The target is the ribosome-associated translation inhibitor RaiA from the Patescibacteria group, shown here as a sequence that may be only one domain of the protein; the binder is a nanobody. Residues are numbered sequentially along each chain as shown, not by an antibody numbering scheme.

Target sequence: MNINIKGTGIELIPEIYNYLSKKLSALGKFVTDDDTGACANVEIGKTTNKQKNGEIFFTEINFTVRGIDSRVKAYGDSLMSSMDKAKDLALEKLRTEKDKLTSH

Starting nanobody sequence: QVQLVETGGGLVQAGGSLRLSCAASGRTSGIEVYAWFRQAPGTEREFVALILDNGITNYADSVKGRFVISRDNDKNMAYLQMNSLKSEDTAIYYCGAVQPGNKRPLQSVLAYAYWGQGTQVTVSS

In silico complex, binder last:
């Protein structure tokens, strides 16, 4: 799975890259070796918009698996929490799409 | 010690394409990050793109969608495919490799211990 990241209002230090790589590895169970077009474009950073409860950090994942494009976005009180939440939303979408393909 | 040599620069018309290559030699096992930076006259080196050994990429906003970074670990090579070139892309392009144990932001020149001599890219109208 090809992963590209973009930072907004933050510095991209090695720890952020490593944390993201570890979290997104969970999506790999939905990617087969022949899905050479499988990719994720991840934007992480600080929002300029007002957020209730002080959750100013966000993670947005635009991903393509088996030719299906999906988008999730999550907010958190830290970059790490926003990444965790976005990963869980992405897994939920992939699980739902897999269930549709196998329903009969 | 790692030595880096850039090739593939040249003169190209606006809208054209070039592919830059970065050949690493010396102690090349375990290069975690290759990056491309560029420098126009009278400016500081600016970040263009990077690629980690696990294949994760990051691009400067000004080049995203036009440039593609890649690497071949078996050949100790990094590449920069540059498409839809603009006059603003005119610069000397430098290949960099991070220093071991680096904790600085990877878009910073200070993260990189090894540099090539650069290759000139000139985009004409």
């Amino acid at each position: 799975m090809n992963i590209n990241i973009k930072g907004t209002g933050i510095e991209l230090i090695p720890e952020i890259y490593n944390y993201l790589s570890k979290k997104l590895s969970a999506l790999g169970k939905f990617v087969t070796d022949d899905d050479t077009g499988a990719c994720a474009n991840v934007e992480i950073g600080k929002t300029t918009n007002k957020q209730k409860n002080g959750e100013i950090f966000f993670t947005e994942i635009n991903f393509t698996v088996r030719g299906i494009d999906s988008r999730v976005k999550a907010y958190g009180d830290s970059l790490m929490s926003s990444m965790d939440k976005a990963k869980d939303l992405a897994l939920e979408k992939l699980r739902t799409e897999k269930d549709k393909l196998t329903s009969h | 010690q790692v030595q880096l040599v850039e090739t593939g620069g040249g003169l190209v018309q606006a809208g054209g394409s070039l592919r830059l290559s970065c050949a690493a030699s010396g102690r090349t096992s375990g290069i975690e990050v290759y990056a491309w930076f560029r420098q126009a006259p009278g400016t500081e080196r600016e970040f263009v793109a990077l690629i980690l050994d696990n294949g994760i990429t990051n691009y400067a906003d000004s080049v995203k969608g036009r440039f593609v970074i890649s690497r071949d670990n078996d050949k100790n090579m990094a590449y920069l495919q540059m498409n839809s070139l603009k006059s603003e892309d005119t610069a000397i392009y430098y290949c960099g490799a991070v220093q071991p144990g680096n904790k600085r932001p990877l878009q910073s020149v200070l993260a990189y211990a090894y540099w090539g001599q650069g290759t000139q890219v000139t985009v004409s109208s």

Structures and outcomes alike were computed, each effect coming from a comparison of how a structure prediction model judged the interfaces, and nothing here was measured.

The first round tested T57S, in the second complementarity-determining loop (CDR2) of the starting nanobody, which served as the first reference. The predicted outcome of T57S for engagement of the target was a loss, and the starting design remained the reference. In that design, the backbone of the binder's T57 hydrogen-bonded with the backbones of the target's I3 and I5, on a strand, while its side chain hydrogen-bonded to the target's N4. Serine keeps the hydroxyl group and gives up only a methyl. The model did not settle on a reliable placement for the variant, so its new contacts cannot be read. The loss of that methyl, the only chemical difference between the two residues, may be enough to weaken the fit.

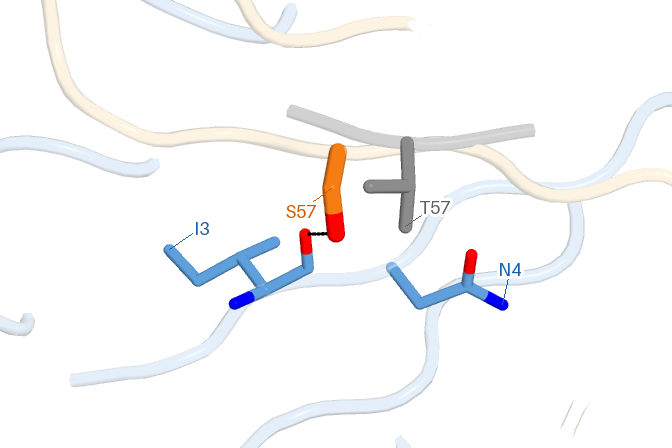
Close-up of T57S, with the old side chain in gray, the new one in orange and the target's I3 and N4 in blue. Dashes in these pictures mark polar contacts in a single prediction; the text goes by what most predictions agree on, which may be fewer bonds.

The next round moved one residue back in CDR2, to I56S. Were the binder to take on I56S, the predicted result would be a large loss of binding, so the reference did not change. The binder's I56 had rested against the target's I3, on a strand, and S21, on a helix. Serine is smaller and polar, so it offers much less nonpolar surface to a neighbor such as I3. That probably contributed to the loss, although the variant's placement was too uncertain to show which contacts survived.

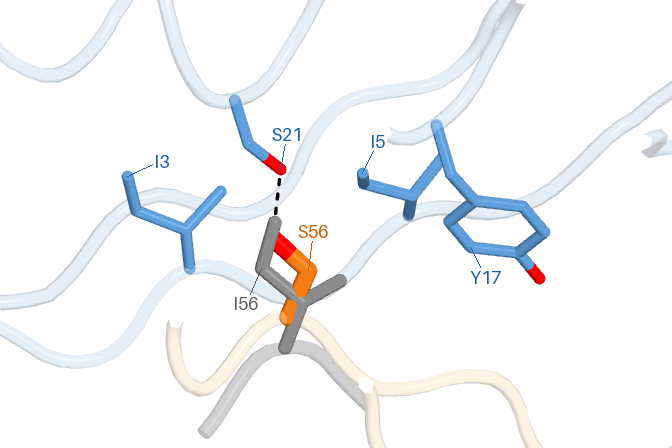
Close-up of I56S beside the target's I3, I5, Y17 and S21.

Three edits then came together: L50D + T57A + L106E, the first two in CDR2 and the third in CDR3. Computed for L50D + T57A + L106E: weaker predicted binding to the target. The reference was kept. Before the edits, the binder's L50 lay against the target's Y17, T57 made the hydrogen bonds already described, and L106 touched P14 and Y17 while its backbone hydrogen-bonded with that of L12. Afterward the binder sat differently on the target. D50 and A57 had no lasting contact, and E106 lay against M80 instead. Replacing two nonpolar side chains with acidic ones plausibly disfavored the original greasy contacts, but the round cannot divide the blame among its three edits.

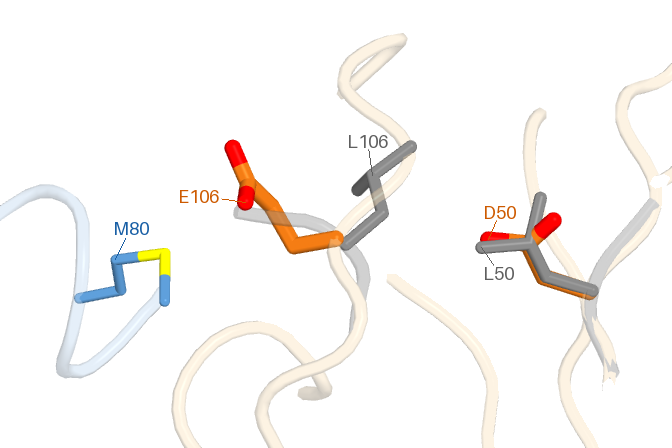
Close-up of L50D and L106E, with the old binder laid onto the new pose and the target's M80 drawn.

I56Y returned to the middle of CDR2. The predicted outcome of I56Y for engagement of the target was a large loss, and the starting design was still the reference. The isoleucine being replaced touched the target's I3 and S21. Tyrosine is also able to make nonpolar contacts, but it is larger, aromatic and tipped with a hydroxyl. Its bulk may have been hard to fit here. No dependable placement emerged for the variant, so that remains an inference from size rather than something seen in its contacts.

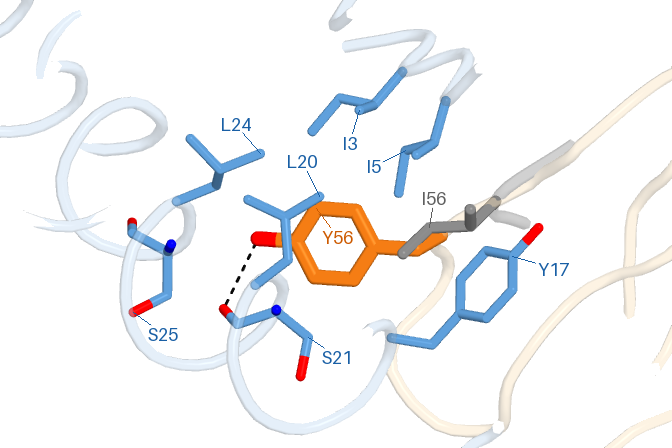
Close-up of I56Y near the target's I3, I5, Y17, L20 and S21.

L50V made a smaller change, trimming one nonpolar side chain to another at the start of CDR2. Were the binder to take on L50V, the predicted result would be a large improvement in binding, and this variant became the new reference. Both the old leucine and the new valine lay against the target's Y17, on a helix. Elsewhere in the binder, N54 came to rest against S21 and I56 reached L20. The shorter side chain may have let the neighboring loop settle better against the helix while preserving the nonpolar contact with Y17.

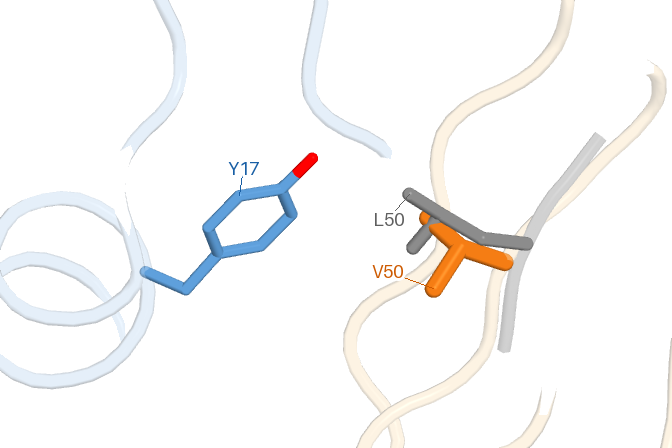
Close-up of L50V against the target's Y17.

With V50 in place, I56K was tried. Computed for I56K: much weaker predicted binding to the target. The L50V design stayed the reference. In it, the binder's I56 touched the target's I3, I5, Y17, L20 and S21, a mostly nonpolar group drawn from a strand and a helix. Lysine is long and positively charged, and burying its charge among such neighbors would be expected to be costly. The model again gave no trustworthy placement, so the fate of the individual contacts is unknown.

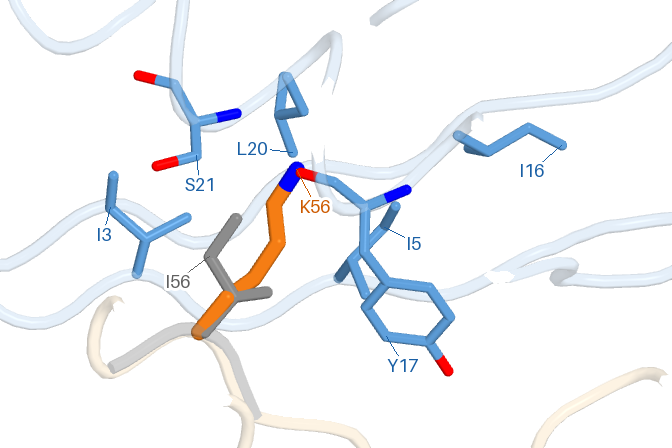
Close-up of I56K, laid onto the earlier design's pose, with the target's I3, I5, I16, Y17, L20 and S21.

The following edit, N58S, lay near the end of CDR2. The predicted outcome of N58S for engagement of the target was an improvement, and the variant became the reference, carrying L50V with it. The binder's N58 side chain had hydrogen-bonded to the backbone of the target's I5 and to Y17, and had also touched L12 and Y17. S58 kept the hydrogen bond to the I5 backbone and lay against I5 and Y17, but lost the hydrogen bond to Y17 and the contact with L12. At the same time, the binder's D61, in the framework, formed a salt bridge with the target's K6. The smaller serine may have allowed a closer arrangement in which that pairing of opposite charges offset what was lost.

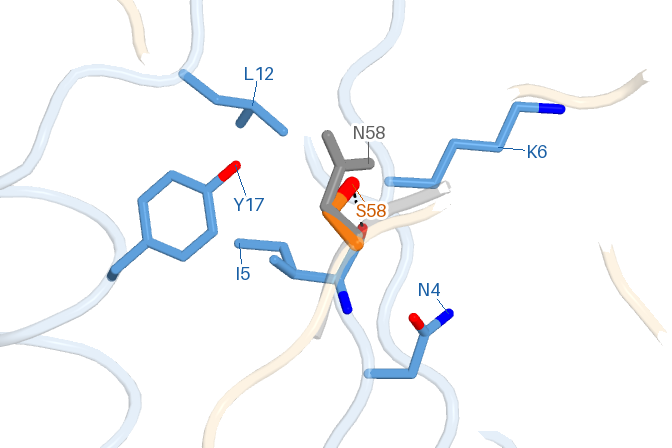
Close-up of N58S with the target's N4, I5, K6, L12 and Y17.

Attention passed to CDR1 with E32Y. Were the binder to take on E32Y, the predicted result would be a loss of binding, so the reference stood. The binder's E32 had no lasting contact with the target, whereas Y32 lay against P14, at the target's helix. An aromatic ring beside a proline is often a reasonable pairing, yet the added contact did not bring a predicted gain. The contacts listed for this position do not explain the loss.

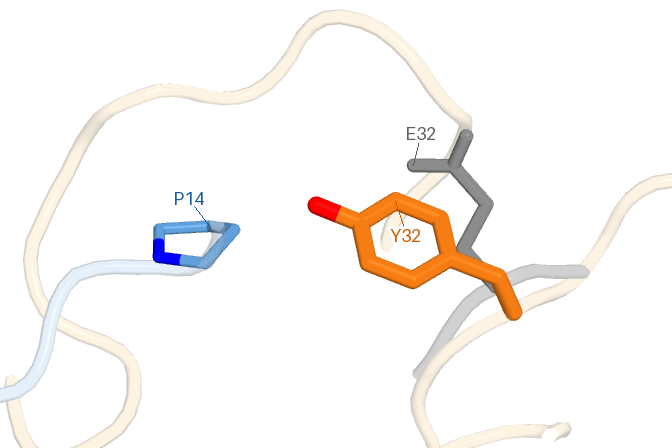
Close-up of E32Y at the target's P14.

D53W replaced a small acidic residue in CDR2 with the largest aromatic one. Computed for D53W: weaker predicted binding to the target. The reference was again unchanged. The binder's D53 had made no steady contact, and W53 came only marginally within reach of the target's N18, a polar helix residue. A large, mostly nonpolar ring with so little to rest against probably gains little from being there.

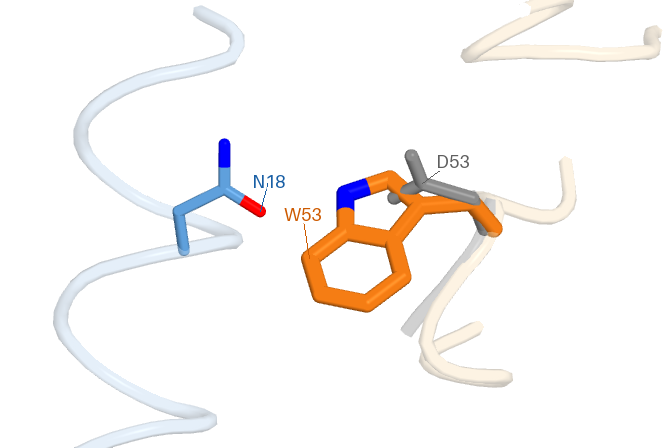
Close-up of D53W near the target's N18.

L106F exchanged one nonpolar CDR3 residue for a bulkier, aromatic one. The predicted outcome of L106F for engagement of the target was a loss, and the reference kept L106. The binder's leucine had touched the target's P14 and Y17, with its backbone hydrogen-bonding to that of L12. Phenylalanine preserved both side-chain contacts, but the backbone hydrogen bond disappeared. V50 also lost its contact with Y17, and N54 its hydrogen bond to N18. The larger ring may have pushed the surroundings out of their earlier arrangement.

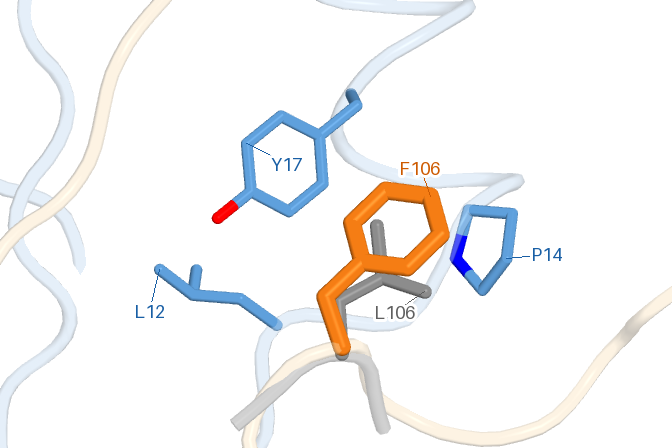
Close-up of L106F with the target's L12, P14 and Y17.

Another combined round made P100K + S108R + A113S, all in CDR3. Were the binder to take on P100K + S108R + A113S, the predicted result would be an improvement in binding, and all three edits entered the reference. None of the original residues had a steady contact with the target. R108 now formed a salt bridge with the target's E11, while K100 and S113 remained without lasting contacts. The binder's E32 also gained a hydrogen bond to N18. Arginine's positive charge suits the acidic E11, which offers a plausible reason for the gain, but with three edits made at once the improvement cannot be assigned to R108 alone.

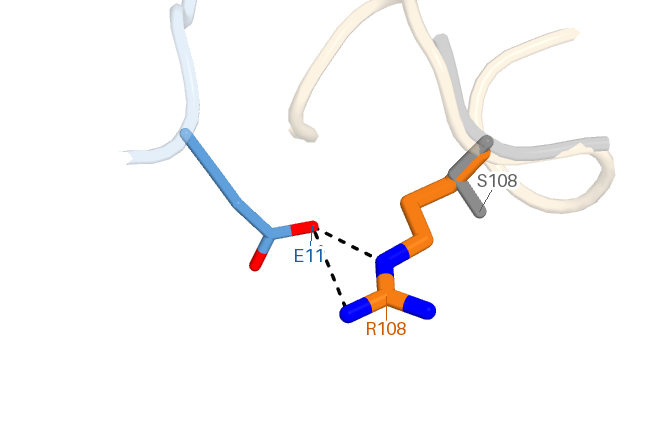
Close-up of S108R at the target's E11.

G30S placed a small hydroxyl-bearing side chain in CDR1. Computed for G30S: unaltered predicted binding to the target. The reference retained G30. Neither the binder's glycine nor its serine replacement touched the target steadily, and such a small change away from any partner would be expected to matter little.

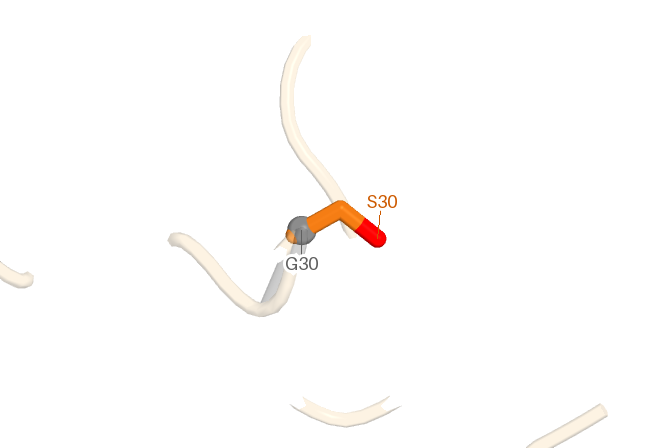
Close-up of G30S, with no target residue close enough to be drawn.

N54A tested a CDR2 residue that did touch the target. The predicted outcome of N54A for engagement of the target was no change, and N54 stayed in the reference. The binder's asparagine had hydrogen-bonded to the target's N18 and S21, both on the helix. Alanine cannot form those side-chain hydrogen bonds and remained only at the margin of the same two residues. Meanwhile the binder's I56 came into contact with S21. That extra contact may have partly compensated, or the original hydrogen bonds may have contributed little.

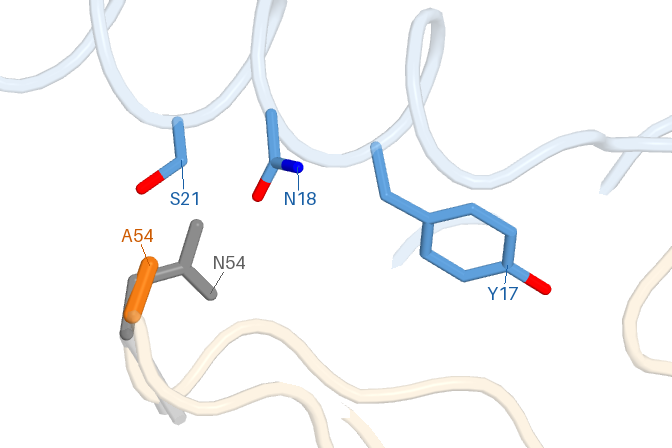
Close-up of N54A with the target's Y17, N18 and S21.

Q99L put a nonpolar side chain in place of a polar one in CDR3. Were the binder to take on Q99L, the predicted result would be no change in binding, so the reference kept Q99. The binder's residue 99 had no steady contact with the target before or after the edit. With no partner nearby, the switch in polarity had little opportunity to affect the interface directly.

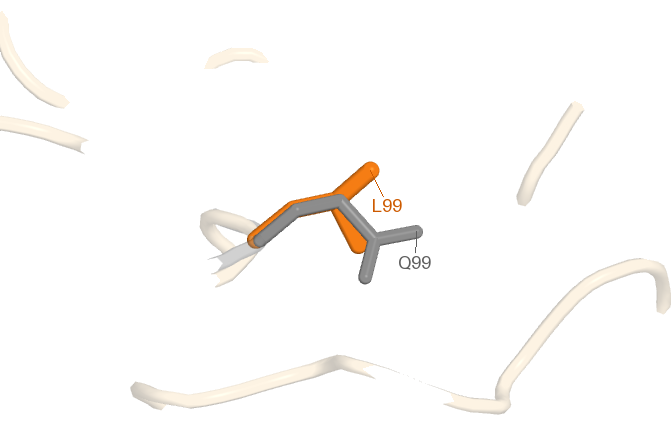
Close-up of Q99L, with no target residue near enough to appear.

R108Y went back to the CDR3 position facing the target's E11. Computed for R108Y: weaker predicted binding to the target. R108 therefore remained in the reference. The binder's arginine had made a salt bridge with E11. Tyrosine hydrogen-bonded to the same residue and also lay against it, but it carries no positive charge to balance the glutamate. Losing that charge pairing is a likely reason for the weaker result, and this single edit favors arginine over tyrosine here more directly than the earlier combined round could.

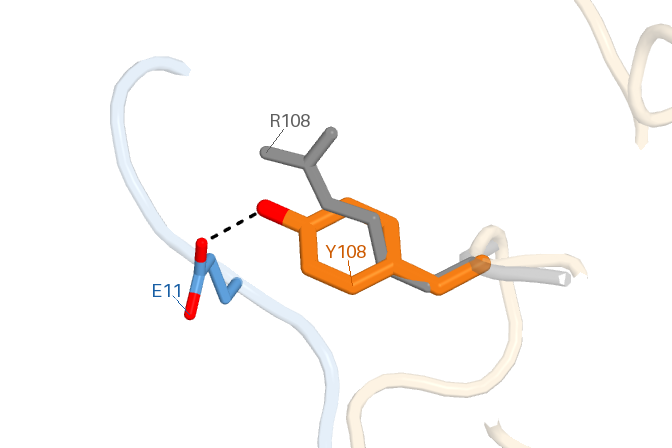
Close-up of R108Y at the target's E11.

The next round joined L52T + Y59W + R104P, two edits in CDR2 and one in CDR3. The predicted outcome of L52T + Y59W + R104P for engagement of the target was a large loss, and none of the three was carried forward. Much of the direct contact nevertheless persisted: the binder's residue 52 still lay against the target's Y17, residue 59 still met N4, and residue 104 stayed at the fringe of I13 and P14. Around them, N54 exchanged its hydrogen bond to S21 for simple contact, I56 lost L20 but met S21, and Q107 gained a hydrogen bond to Y17. These mixed changes do not account for so large a loss, nor do they show which edit was responsible.

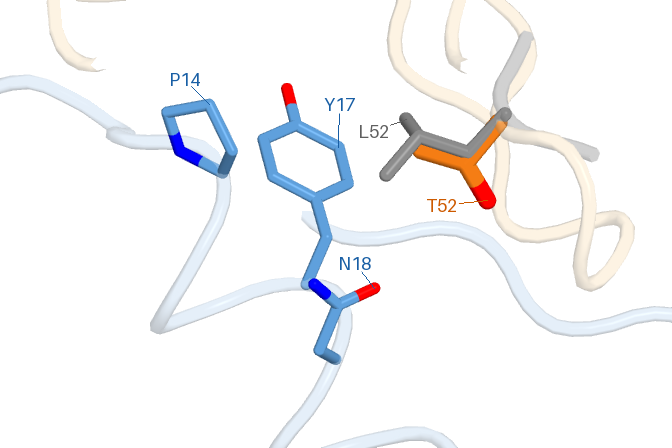
Close-up of L52T with the target's P14, Y17 and N18.

K103S removed a positive charge from CDR3. Were the binder to take on K103S, the predicted result would be no change in binding, and the reference was left as it was. Both the lysine and the serine came only fleetingly near the target's I13 and P14. Neither of those target residues carries a side-chain charge, so the lysine's charge had no evident partner to lose.

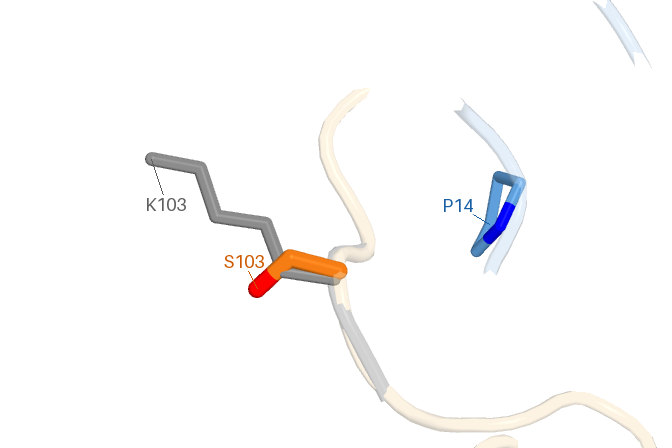
Close-up of K103S near the target's P14.

G55F added a large aromatic side chain at the tip of CDR2. Computed for G55F: unaltered predicted binding to the target. G55 stayed in the reference. The binder's glycine had been only peripherally close to the target's I3, and phenylalanine was no better engaged. The new ring apparently found no useful nonpolar surface, despite its size.

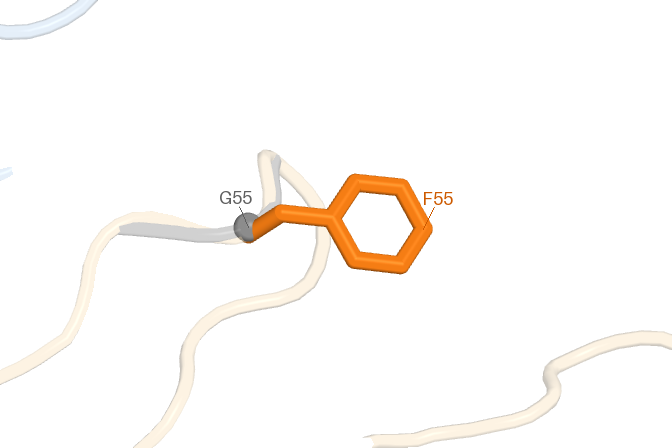
Close-up of G55F, with no target residue close enough to be shown.

K103R kept the positive charge at position 103 but changed the group that carries it. The predicted outcome of K103R for engagement of the target was no change, and K103 remained in the reference. Like the lysine, the arginine hovered at the edge of the target's I13 and P14 without a firm contact. Without an acidic partner there, one positively charged side chain had no clear advantage over the other.

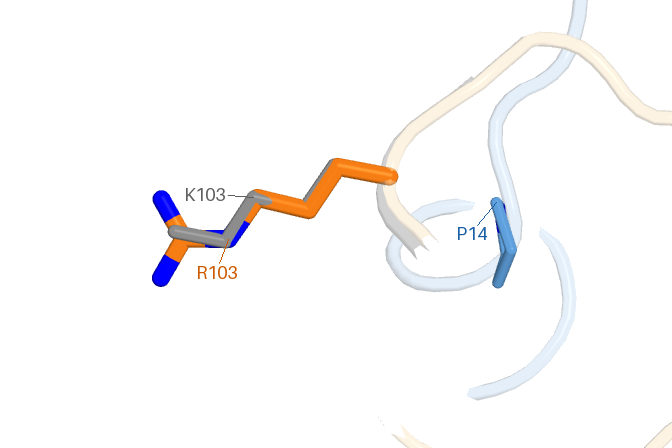
Close-up of K103R near the target's P14.

The overall best was the design reached with P100K + S108R + A113S, which also carried L50V and N58S. Its predicted binding was much better than that of the starting nanobody.

Best nanobody sequence: QVQLVETGGGLVQAGGSLRLSCAASGRTSGIEVYAWFRQAPGTEREFVAVILDNGITSYADSVKGRFVISRDNDKNMAYLQMNSLKSEDTAIYYCGAVQKGNKRPLQRVLAYSYWGQGTQVTVSS

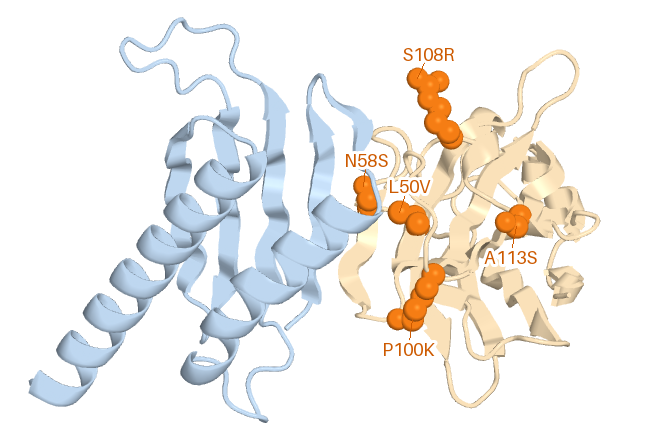
The whole complex, with the target in pale blue, the binder in pale orange and the side chains that differ from the start as orange spheres.

What this target wants from a binder, as far as the predictions show, is a compact nonpolar surface flanked by well-placed polar and charged partners. The center is the binder's I56, set among the target's I3, I5, Y17 and L20. The predictions favor isoleucine there and disfavor small polar serine, bulky tyrosine and charged lysine. Beside it, position 50 favors valine over leucine against Y17. In CDR3, L106 combines contact with P14 and Y17 with a backbone hydrogen bond to L12, and the larger phenylalanine was predicted to be worse. Acidic residues at 50 and 106 were tried only together, alongside T57A, so their separate costs are unknown.

Along the target's strand, T57 is favored over serine, with its backbone bonded to I3 and I5 and its side chain to N4. At position 58, a small serine that can hydrogen-bond to the I5 backbone is favored over asparagine. Charge matters at the edges: arginine at 108 suits E11 better than tyrosine does, while D61 pairs with K6, though D61 itself was never varied. L52, Y59 and R104 are best left alone for now, since replacing them together was predicted to be very costly and the cause was not isolated.

The predictions also advise against adding aromatic bulk at positions 32 and 53, even where it brings a new contact. The tested changes at 30, 54, 55, 99 and 103 made no predicted difference, so those positions look more tolerant. N54 is a useful caution among them: a visible hydrogen bond is not always one on which the predicted binding depends.